Student: What surface does the binder cover on our target, the putative HTH-type transcriptional regulator YxaF from Roseovarius indicus?

Tutor: A mostly helical face, with aromatic and aliphatic side chains bordered by charged ones. The structures and binding effects we discuss are all computed predictions, not measurements.

Student: The target sequence is: MAPRNSSKNLILDKAYELVMVNGYAGTSIDMILQATGLTKGAFFYHFKSKTDLGMELARRYVNQDSSKFYRIIQAVDKQMDDPLERNLVFIERLAEWYEEQTNMPGCLFASFSYYKVSDETALFMKKAQRKWRKFYSQRYEEIMQQYPPRIPVRSEDLADHFMGTVEGGFVLSRIYQQPEHVAMQLRQFKNYVQLIFEPEAGQAATG

The starting nanobody is: QVQLQESGGGLVQPGGSLRLSCAASGTDIEGTRMGWYRQAPGKERELVASIFLFDVKYYAESVEGRFTISRDNVKNTLYLQMNSLKPEDTAMYYCRDNSRRSWGQGTQVTVSS

Modelled complex:
């Protein structure tokens, strides 16, 4: 019916949905078999274990997440050169993107982080977060070279704050059952960034 | 200070292949968005391919399926494998660190029968 990897993708799709609702620990192979209509043999043809499935879910999530951010970042960087303006517009466009989604937003990594996962999966998640942190830190460092911050702050602090803002938005959206909280939190972070790099009266921007 | 040095250009017949390299220093190419650009005579510089975190890649429509961007994070080197070259691919090719807005000096690719 579908290409030969269609059963693997069906398993990943249904497992993702179940994990986002029940958590990773709360999702069994039997639940996945029931949701997919597949046999135990078909499942184990593609995945050696629930742990192997979890790693593949994490890999797929990272790729999908990075592709989204890539498209927004590329569009912003093409449109303008000022690093502060790039960051403020990027945050706004990301907020708009989350407003356009009909599903409750969430983070697969957050679902995994409250539970014991394999050492391999934990290391993968840590390395992925470090790469994102490094990327955003470098962009904030570029801002700080041209716009002195009005408060003591490191580029890594801003990167962590941005990522924490998104994750906090996911948590609030779930608690209130109101998906708009991601965009609301992002716009407050945008306000914070704008304020900390706003020149004082009579002060020219550096650079 | 970011320094980018392209190499691997040359003269090739239509249908041929070339592999461009961009050796980087002063920046960690794993932590940034890197790209290949080209400029043909009398034309604007255009994006050919870029690579982002976790090997997320973009290709211009004109080179999709023929060119492959990659990197070696240990050597801190960006690559462009160019296959099935056409006369329209003739241009000066540049490596760019898009985060630092730094350019290499370029390497000439000429596709001519």
């Amino acid at each position: 019916m579908a290409p030969r990897n269609s059963s693997k993708n069906l398993i990943l799709d249904k497992a993702y949905e179940l994990v986002m609702v029940n958590g990773y620990a709360g999702t069994s192979i039997d639940m996945i078999l029931q949701a997919t209509g597949l046999t135990k043999g078909a499942f184990f043809y593609h995945f050696k274990s629930k742990t192997d499935l979890g790693m593949e879910l994490a890999r797929r999530y990272v790729n999908q997440d990075s592709s989204k951010f890539y498209r927004i970042i590329q569009a912003v960087d093409k449109q303008m050169d000022d690093p502060l303006e790039r960051n403020l517009v990027f945050i706004e466009r990301l907020a708009e993107w989350y407003e356009e989604q009909t599903n409750m937003p969430g983070c697969l990594f957050a679902s995994f982080s409250y539970y014991k996962v394999s050492d391999e999966t934990a290391l993968f998640m840590k390395k992925a977060q470090r790469k994102w942190r490094k990327f955003y830190s470098q962009r904030y460092e570029e801002i700080m070279q041209q716009y002195p911050p009005r408060i003591p702050v490191r580029s890594e602090d801003l990167a962590d704050h941005f990522m924490g803002t998104v994750e906090g938005g996911f948590v609030l959206s779930r608690i209130y059952q109101q998906p708009e909280h991601v965009a609301m939190q992002l716009r407050q972070f945008k306000n914070y960034v704008q304020l900390i790099f706003e020149p004082e009266a009579g002060q020219a921007a550096t650079g | 200070q970011v320094q980018l040095q392209e190499s691997g250009g040359g003269l090739v017949q239509p249908g041929g292949s070339l592999r461009l390299s961009c050796a980087a220093s002063g920046t960690d190419i794993e932590g940034t968005r890197m790209g290949w650009y080209r400029q043909a005579p009398g034309k604007e510089r255009e994006l050919v391919a870029s690579i982002f975190l976790f090997d997320v890649k973009y290709y211009a429509e004109s080179v999709e399926g023929r060119f492959t961007i990659s990197r070696d994070n240990v050597k801190n080197t960006l690559y462009l494998q160019m296959n099935s070259l056409k006369p329209e691919d003739t241009a000066m090719y540049y490596c760019r660190d898009n985060s630092r807005r730094s350019w290499g000096q370029g390497t000439q690719v000429t596709v001519s029968s």

Numbering runs sequentially along each chain, with no antibody scheme. What does G31V do in the binder's CDR1?

Tutor: It gives a predicted gain and joins the baseline. Glycine only grazes the target's Lys134, Phe135 and Gln138, whereas valine rests against Lys134 and Phe135. It probably fills spare room, though contacts also shift elsewhere.

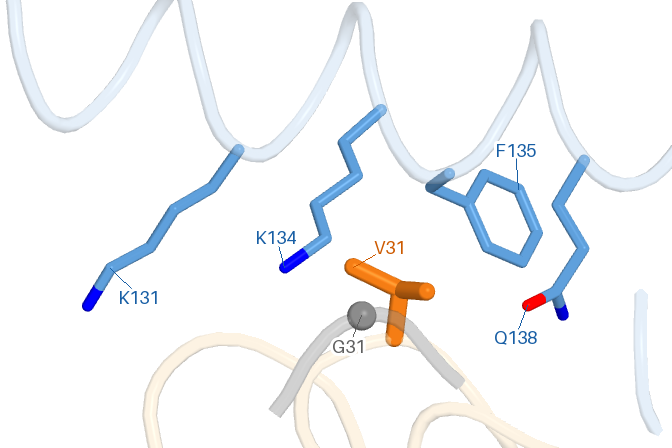
G31V beside the target's Lys134, Phe135 and Gln138, with the old side chain gray, the new one orange and target residues blue. The close-ups each come from a single predicted structure, whose polar contacts are dashed; a bond that most other predictions lack is treated as absent in the text.

Student: And D28E, in the same loop?

Tutor: Predicted binding is essentially unchanged, so Asp28 stays. Either acid forms a salt bridge with the target's Lys134, and the extra reach seems to add nothing.

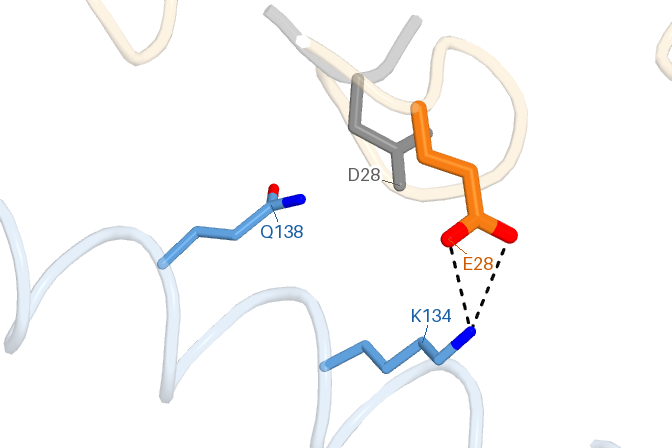
D28E with the target's Lys134 and Gln138.

Student: What about S50G/S99D, in CDR2 and CDR3?

Tutor: The pair brings a predicted gain, and both are carried forward. Gly50 gives up serine's hydrogen bond to the target's Tyr70. Asp99 trades hydrogen bonds with the target's Asp77 and Arg86 for a salt bridge to Arg139, although it sits near the like-charged Asp77. The bridge may outweigh those costs, but neither mutation is tested alone.

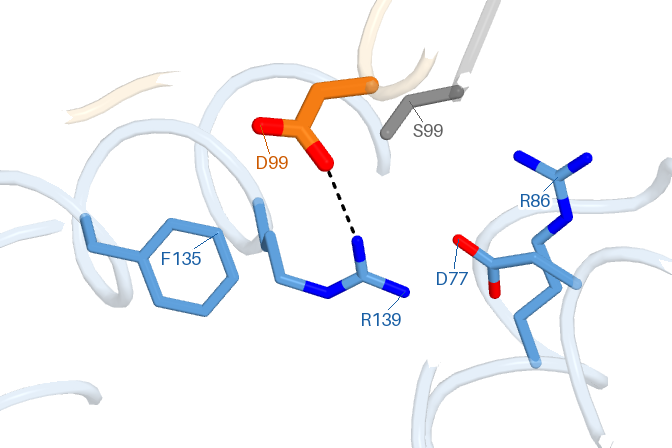
S99D among the target's Asp77, Arg86, Phe135 and Arg139.

Student: How does R33Y fare in CDR1?

Tutor: A large predicted gain makes this candidate the baseline. Arginine forms a salt bridge with the target's Asp77 but lies close to its positive Arg139. Tyrosine keeps the packing on the target's Tyr70 and Ile73, adds Gln74 and hydrogen-bonds to Tyr70. I infer that a neutral side chain suits this partly hydrophobic spot and relieves the repulsion.

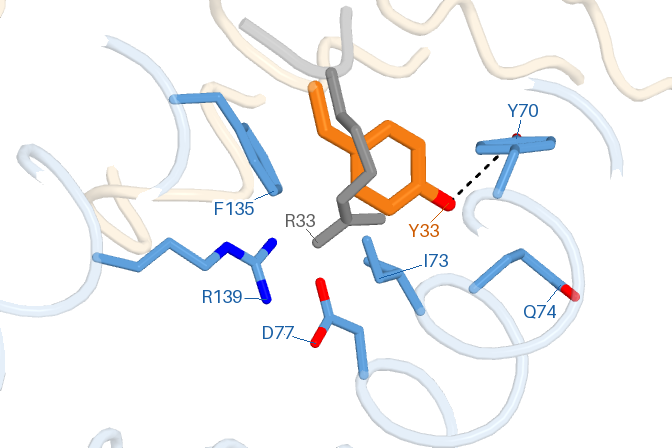
R33Y near the target's Tyr70, Ile73, Gln74, Asp77 and Arg139.

Student: What happens with L53V/R100P?

Tutor: There is a large predicted loss, so neither is kept. In CDR2, Leu53 lies against the target's Lys131, Trp132 and Phe135, while the shorter valine reaches only Phe135. In CDR3, proline abandons arginine's contacts with the target's Gln138 and Glu142 and meets Asp81 instead. Either mutation could be responsible.

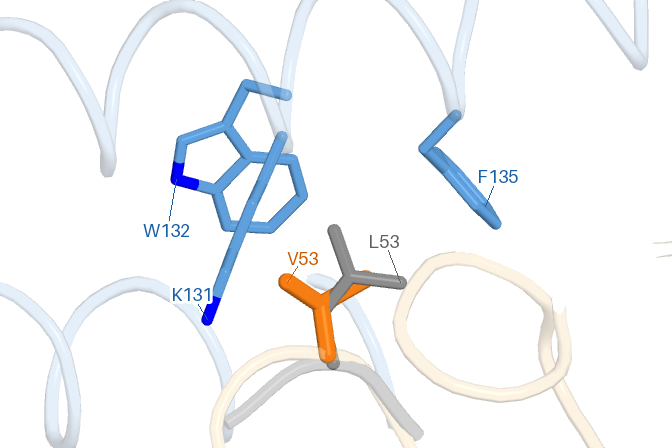
L53V with the target's Lys131, Trp132 and Phe135.

Student: And L53E by itself?

Tutor: That is a large predicted loss too, and Leu53 stays. No reliable pose emerges, so the new contacts are unknown. Plausibly, a carboxylate is costly to bury against the target's Trp132 and Phe135, even with Lys131 nearby.

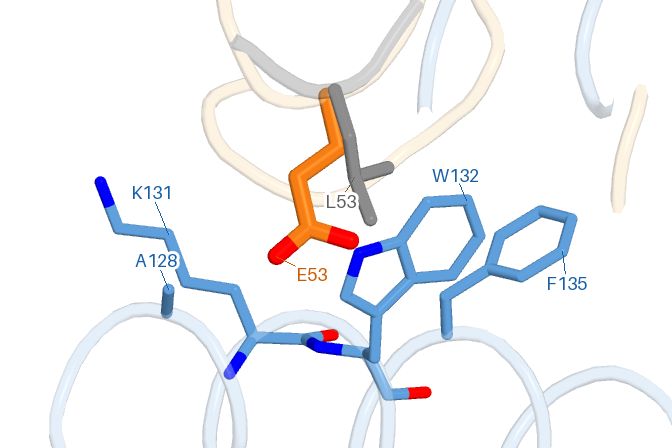
L53E laid onto the earlier design's pose, near the target's Lys131, Trp132 and Phe135.

Student: Where does Y33R/F54L take us?

Tutor: To a large predicted loss, leaving the baseline in place. Arg33 regains its bridge to the target's Asp77 but again sits near Arg139. Leu54 touches the same target residues as phenylalanine: Val62, Ala128, Lys131 and Trp132. Undoing R33Y could account for the whole loss, so we learn little about leucine.

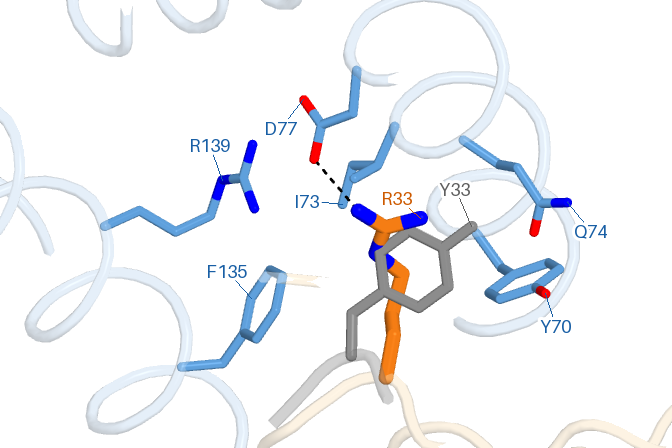
Y33R near the target's Tyr70, Ile73, Asp77 and Arg139.

Student: What does N98V do in CDR3?

Tutor: It causes a large predicted loss and is dropped. Asn98 makes a backbone hydrogen bond with the target's Arg86, whereas valine hardly meets Arg86 or Asp77. The binder's Arg96 also loses its salt bridge to the target's Asp81. Perhaps the branched side chain reshapes the loop.

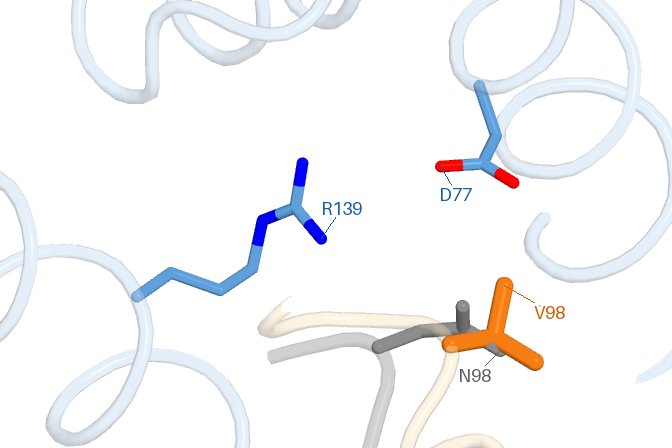
N98V with the target's Asp77 and Arg139.

Student: And F54Y in CDR2?

Tutor: The prediction is about level, so Phe54 remains. Tyrosine keeps the target's Val62, Ala128 and Lys131 and exchanges Trp132 for Ser66. The site appears to tolerate a hydroxyl without rewarding it.

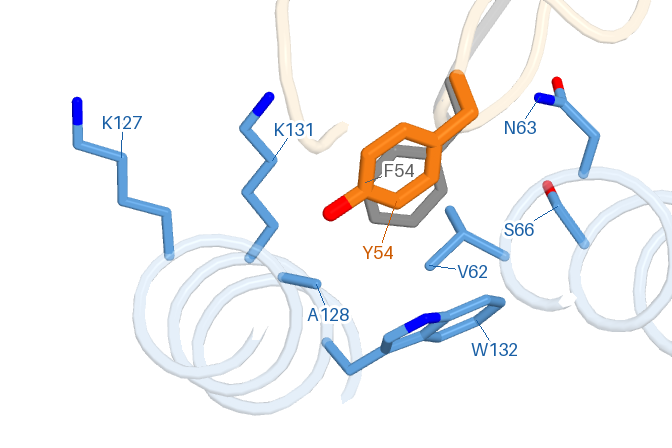
F54Y among the target's Val62, Ser66, Ala128, Lys131 and Trp132.

Student: How about D99Q?

Tutor: A predicted loss, so we keep Asp99. Glutamine still packs against the target's Phe135 and Arg139 and hydrogen-bonds to Gln138. But the salt bridge to Arg139 becomes a neutral hydrogen bond, and the backbone bond with Arg86 goes. That suggests the negative charge is useful here.

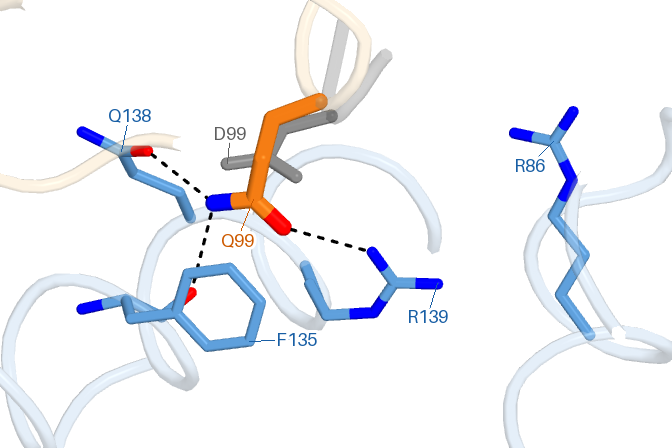
D99Q with the target's Arg86, Phe135, Gln138 and Arg139.

Student: What comes of Y33L?

Tutor: Predicted binding holds roughly steady, and the baseline keeps tyrosine. Leucine loses the hydrogen bond to the target's Tyr70 and the contact with Gln74, yet still covers Tyr70 and Ile73. Uncharged packing therefore seems to matter more than the ring or its hydroxyl.

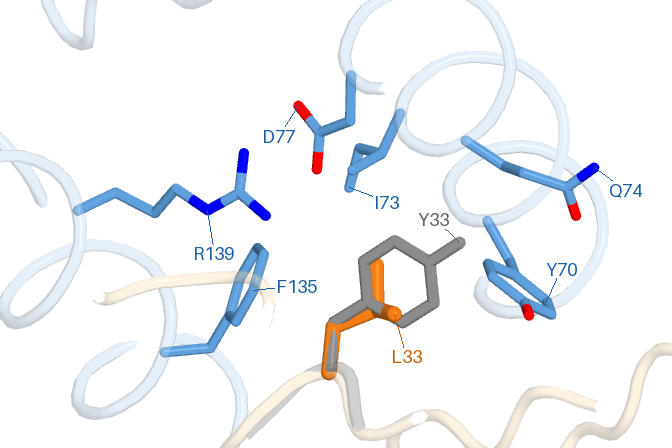
Y33L near the target's Tyr70, Ile73 and Gln74.

Student: And F52H in CDR2?

Tutor: The predicted loss is large, so it goes no further. Phenylalanine nestles among the target's Tyr70, Ile73, Trp132 and Phe135, while histidine retains only Tyr70. The binder's Tyr33 and Leu53 lose contacts too. A smaller, more polar ring probably cannot fill this hydrophobic site.

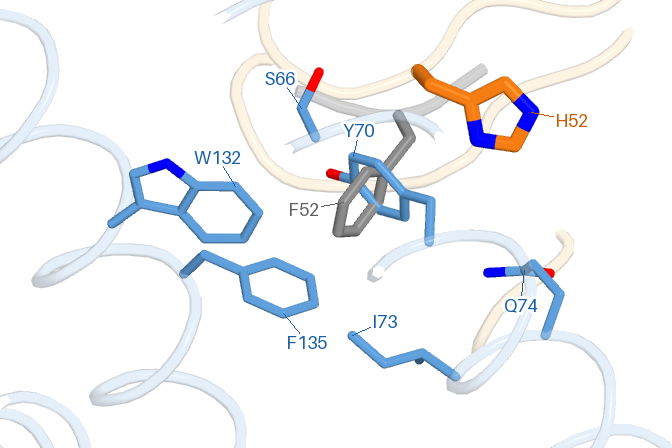
F52H among the target's Tyr70, Ile73, Trp132 and Phe135.

Student: What about Y33M/R101H?

Tutor: Together they give a predicted loss, and both are set aside. Methionine preserves tyrosine's packing but not its hydrogen bond. His101 hydrogen-bonds to the target's Asp81 and Arg86, but lacks arginine's salt bridge to Glu142 and contact with Pro83. The binder's Asp99 also loses contacts. Since leucine is tolerated at 33, I suspect His101, though this candidate cannot separate them.

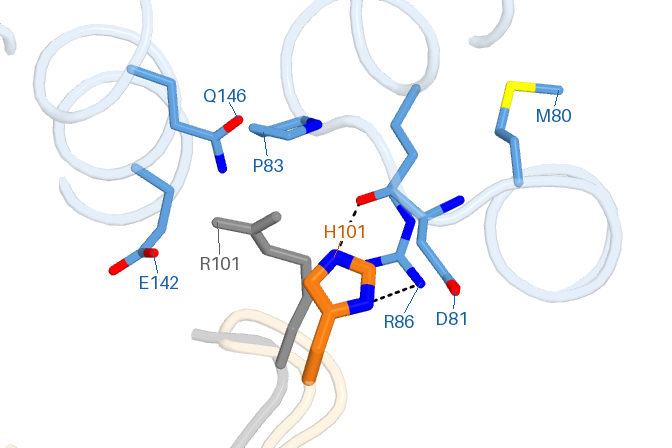
R101H with the target's Asp81, Pro83, Arg86 and Glu142.

Student: How does Y58G do in CDR2?

Tutor: It yields a predicted gain and enters the baseline. Tyr58 leans on the target's Tyr70, which glycine scarcely reaches. Meanwhile the binder's Phe52 picks up the target's Ser66 and Phe69, and Leu53 makes a backbone hydrogen bond with Ser66. The loop may settle better, but those contacts also appear with F54Y, so they do not fully explain the gain.

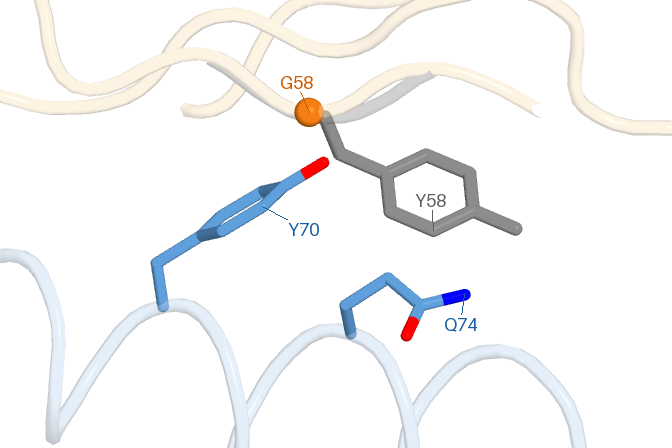
Y58G beside the target's Tyr70 and Gln74.

Student: And F52L/R101E?

Tutor: That produces a large predicted loss, and neither is adopted. Leu52 holds the target's Tyr70 and Phe135 but lets go of Ser66, Phe69, Ile73 and Trp132. Glu101 swaps the bridge to the target's Glu142 for one to Arg86, and lies near the like-charged Asp81. Poorer filling fits the F52H result, but either mutation may contribute.

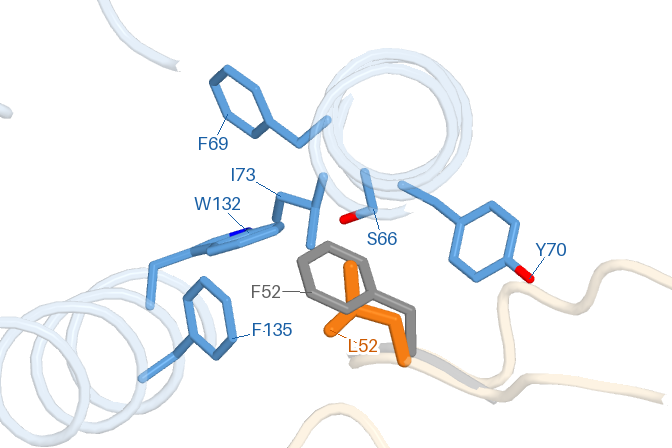
F52L among the target's Ser66, Phe69, Tyr70, Ile73, Trp132 and Phe135.

Student: Which design is best overall?

Tutor: The one combining G31V, R33Y, S50G, Y58G and S99D. It shows a large predicted gain over the start, with a confidently modelled interface.

Its sequence is: QVQLQESGGGLVQPGGSLRLSCAASGTDIEVTYMGWYRQAPGKERELVAGIFLFDVKGYAESVEGRFTISRDNVKNTLYLQMNSLKPEDTAMYYCRDNDRRSWGQGTQVTVSS

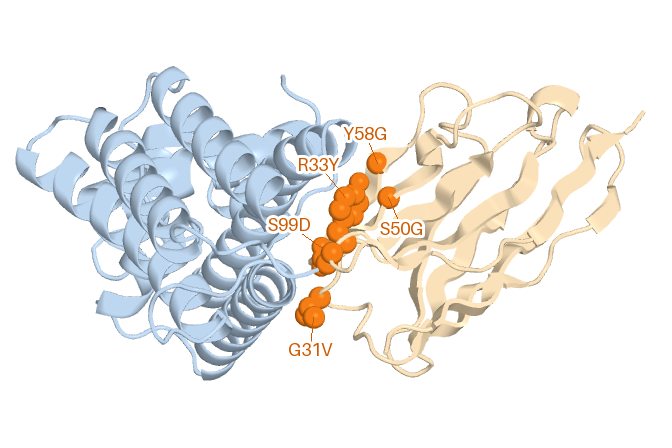
The final complex, with the target pale blue, the binder pale orange and side chains that differ from the start as orange spheres.

Student: So what does this target want from a binder?

Tutor: The predictions favor a hydrophobic center, with the binder's Phe52 and Leu53 against the target's Trp132 and Phe135, and phenylalanine or tyrosine at 54. They favor tyrosine or leucine at binder position 33, over the target's Tyr70 and Ile73, along with valine at 31 and glycine at 58. In CDR3 they favor Asn98, an acid at 99 facing the target's Arg139 and, less certainly, Arg101 facing its Glu142.

They argue against arginine at binder position 33, histidine at 52, glutamate at 53, valine at 98 and glutamine at 99. Smaller aliphatic residues at 52 or 53 also look risky, though that evidence comes only from paired mutations.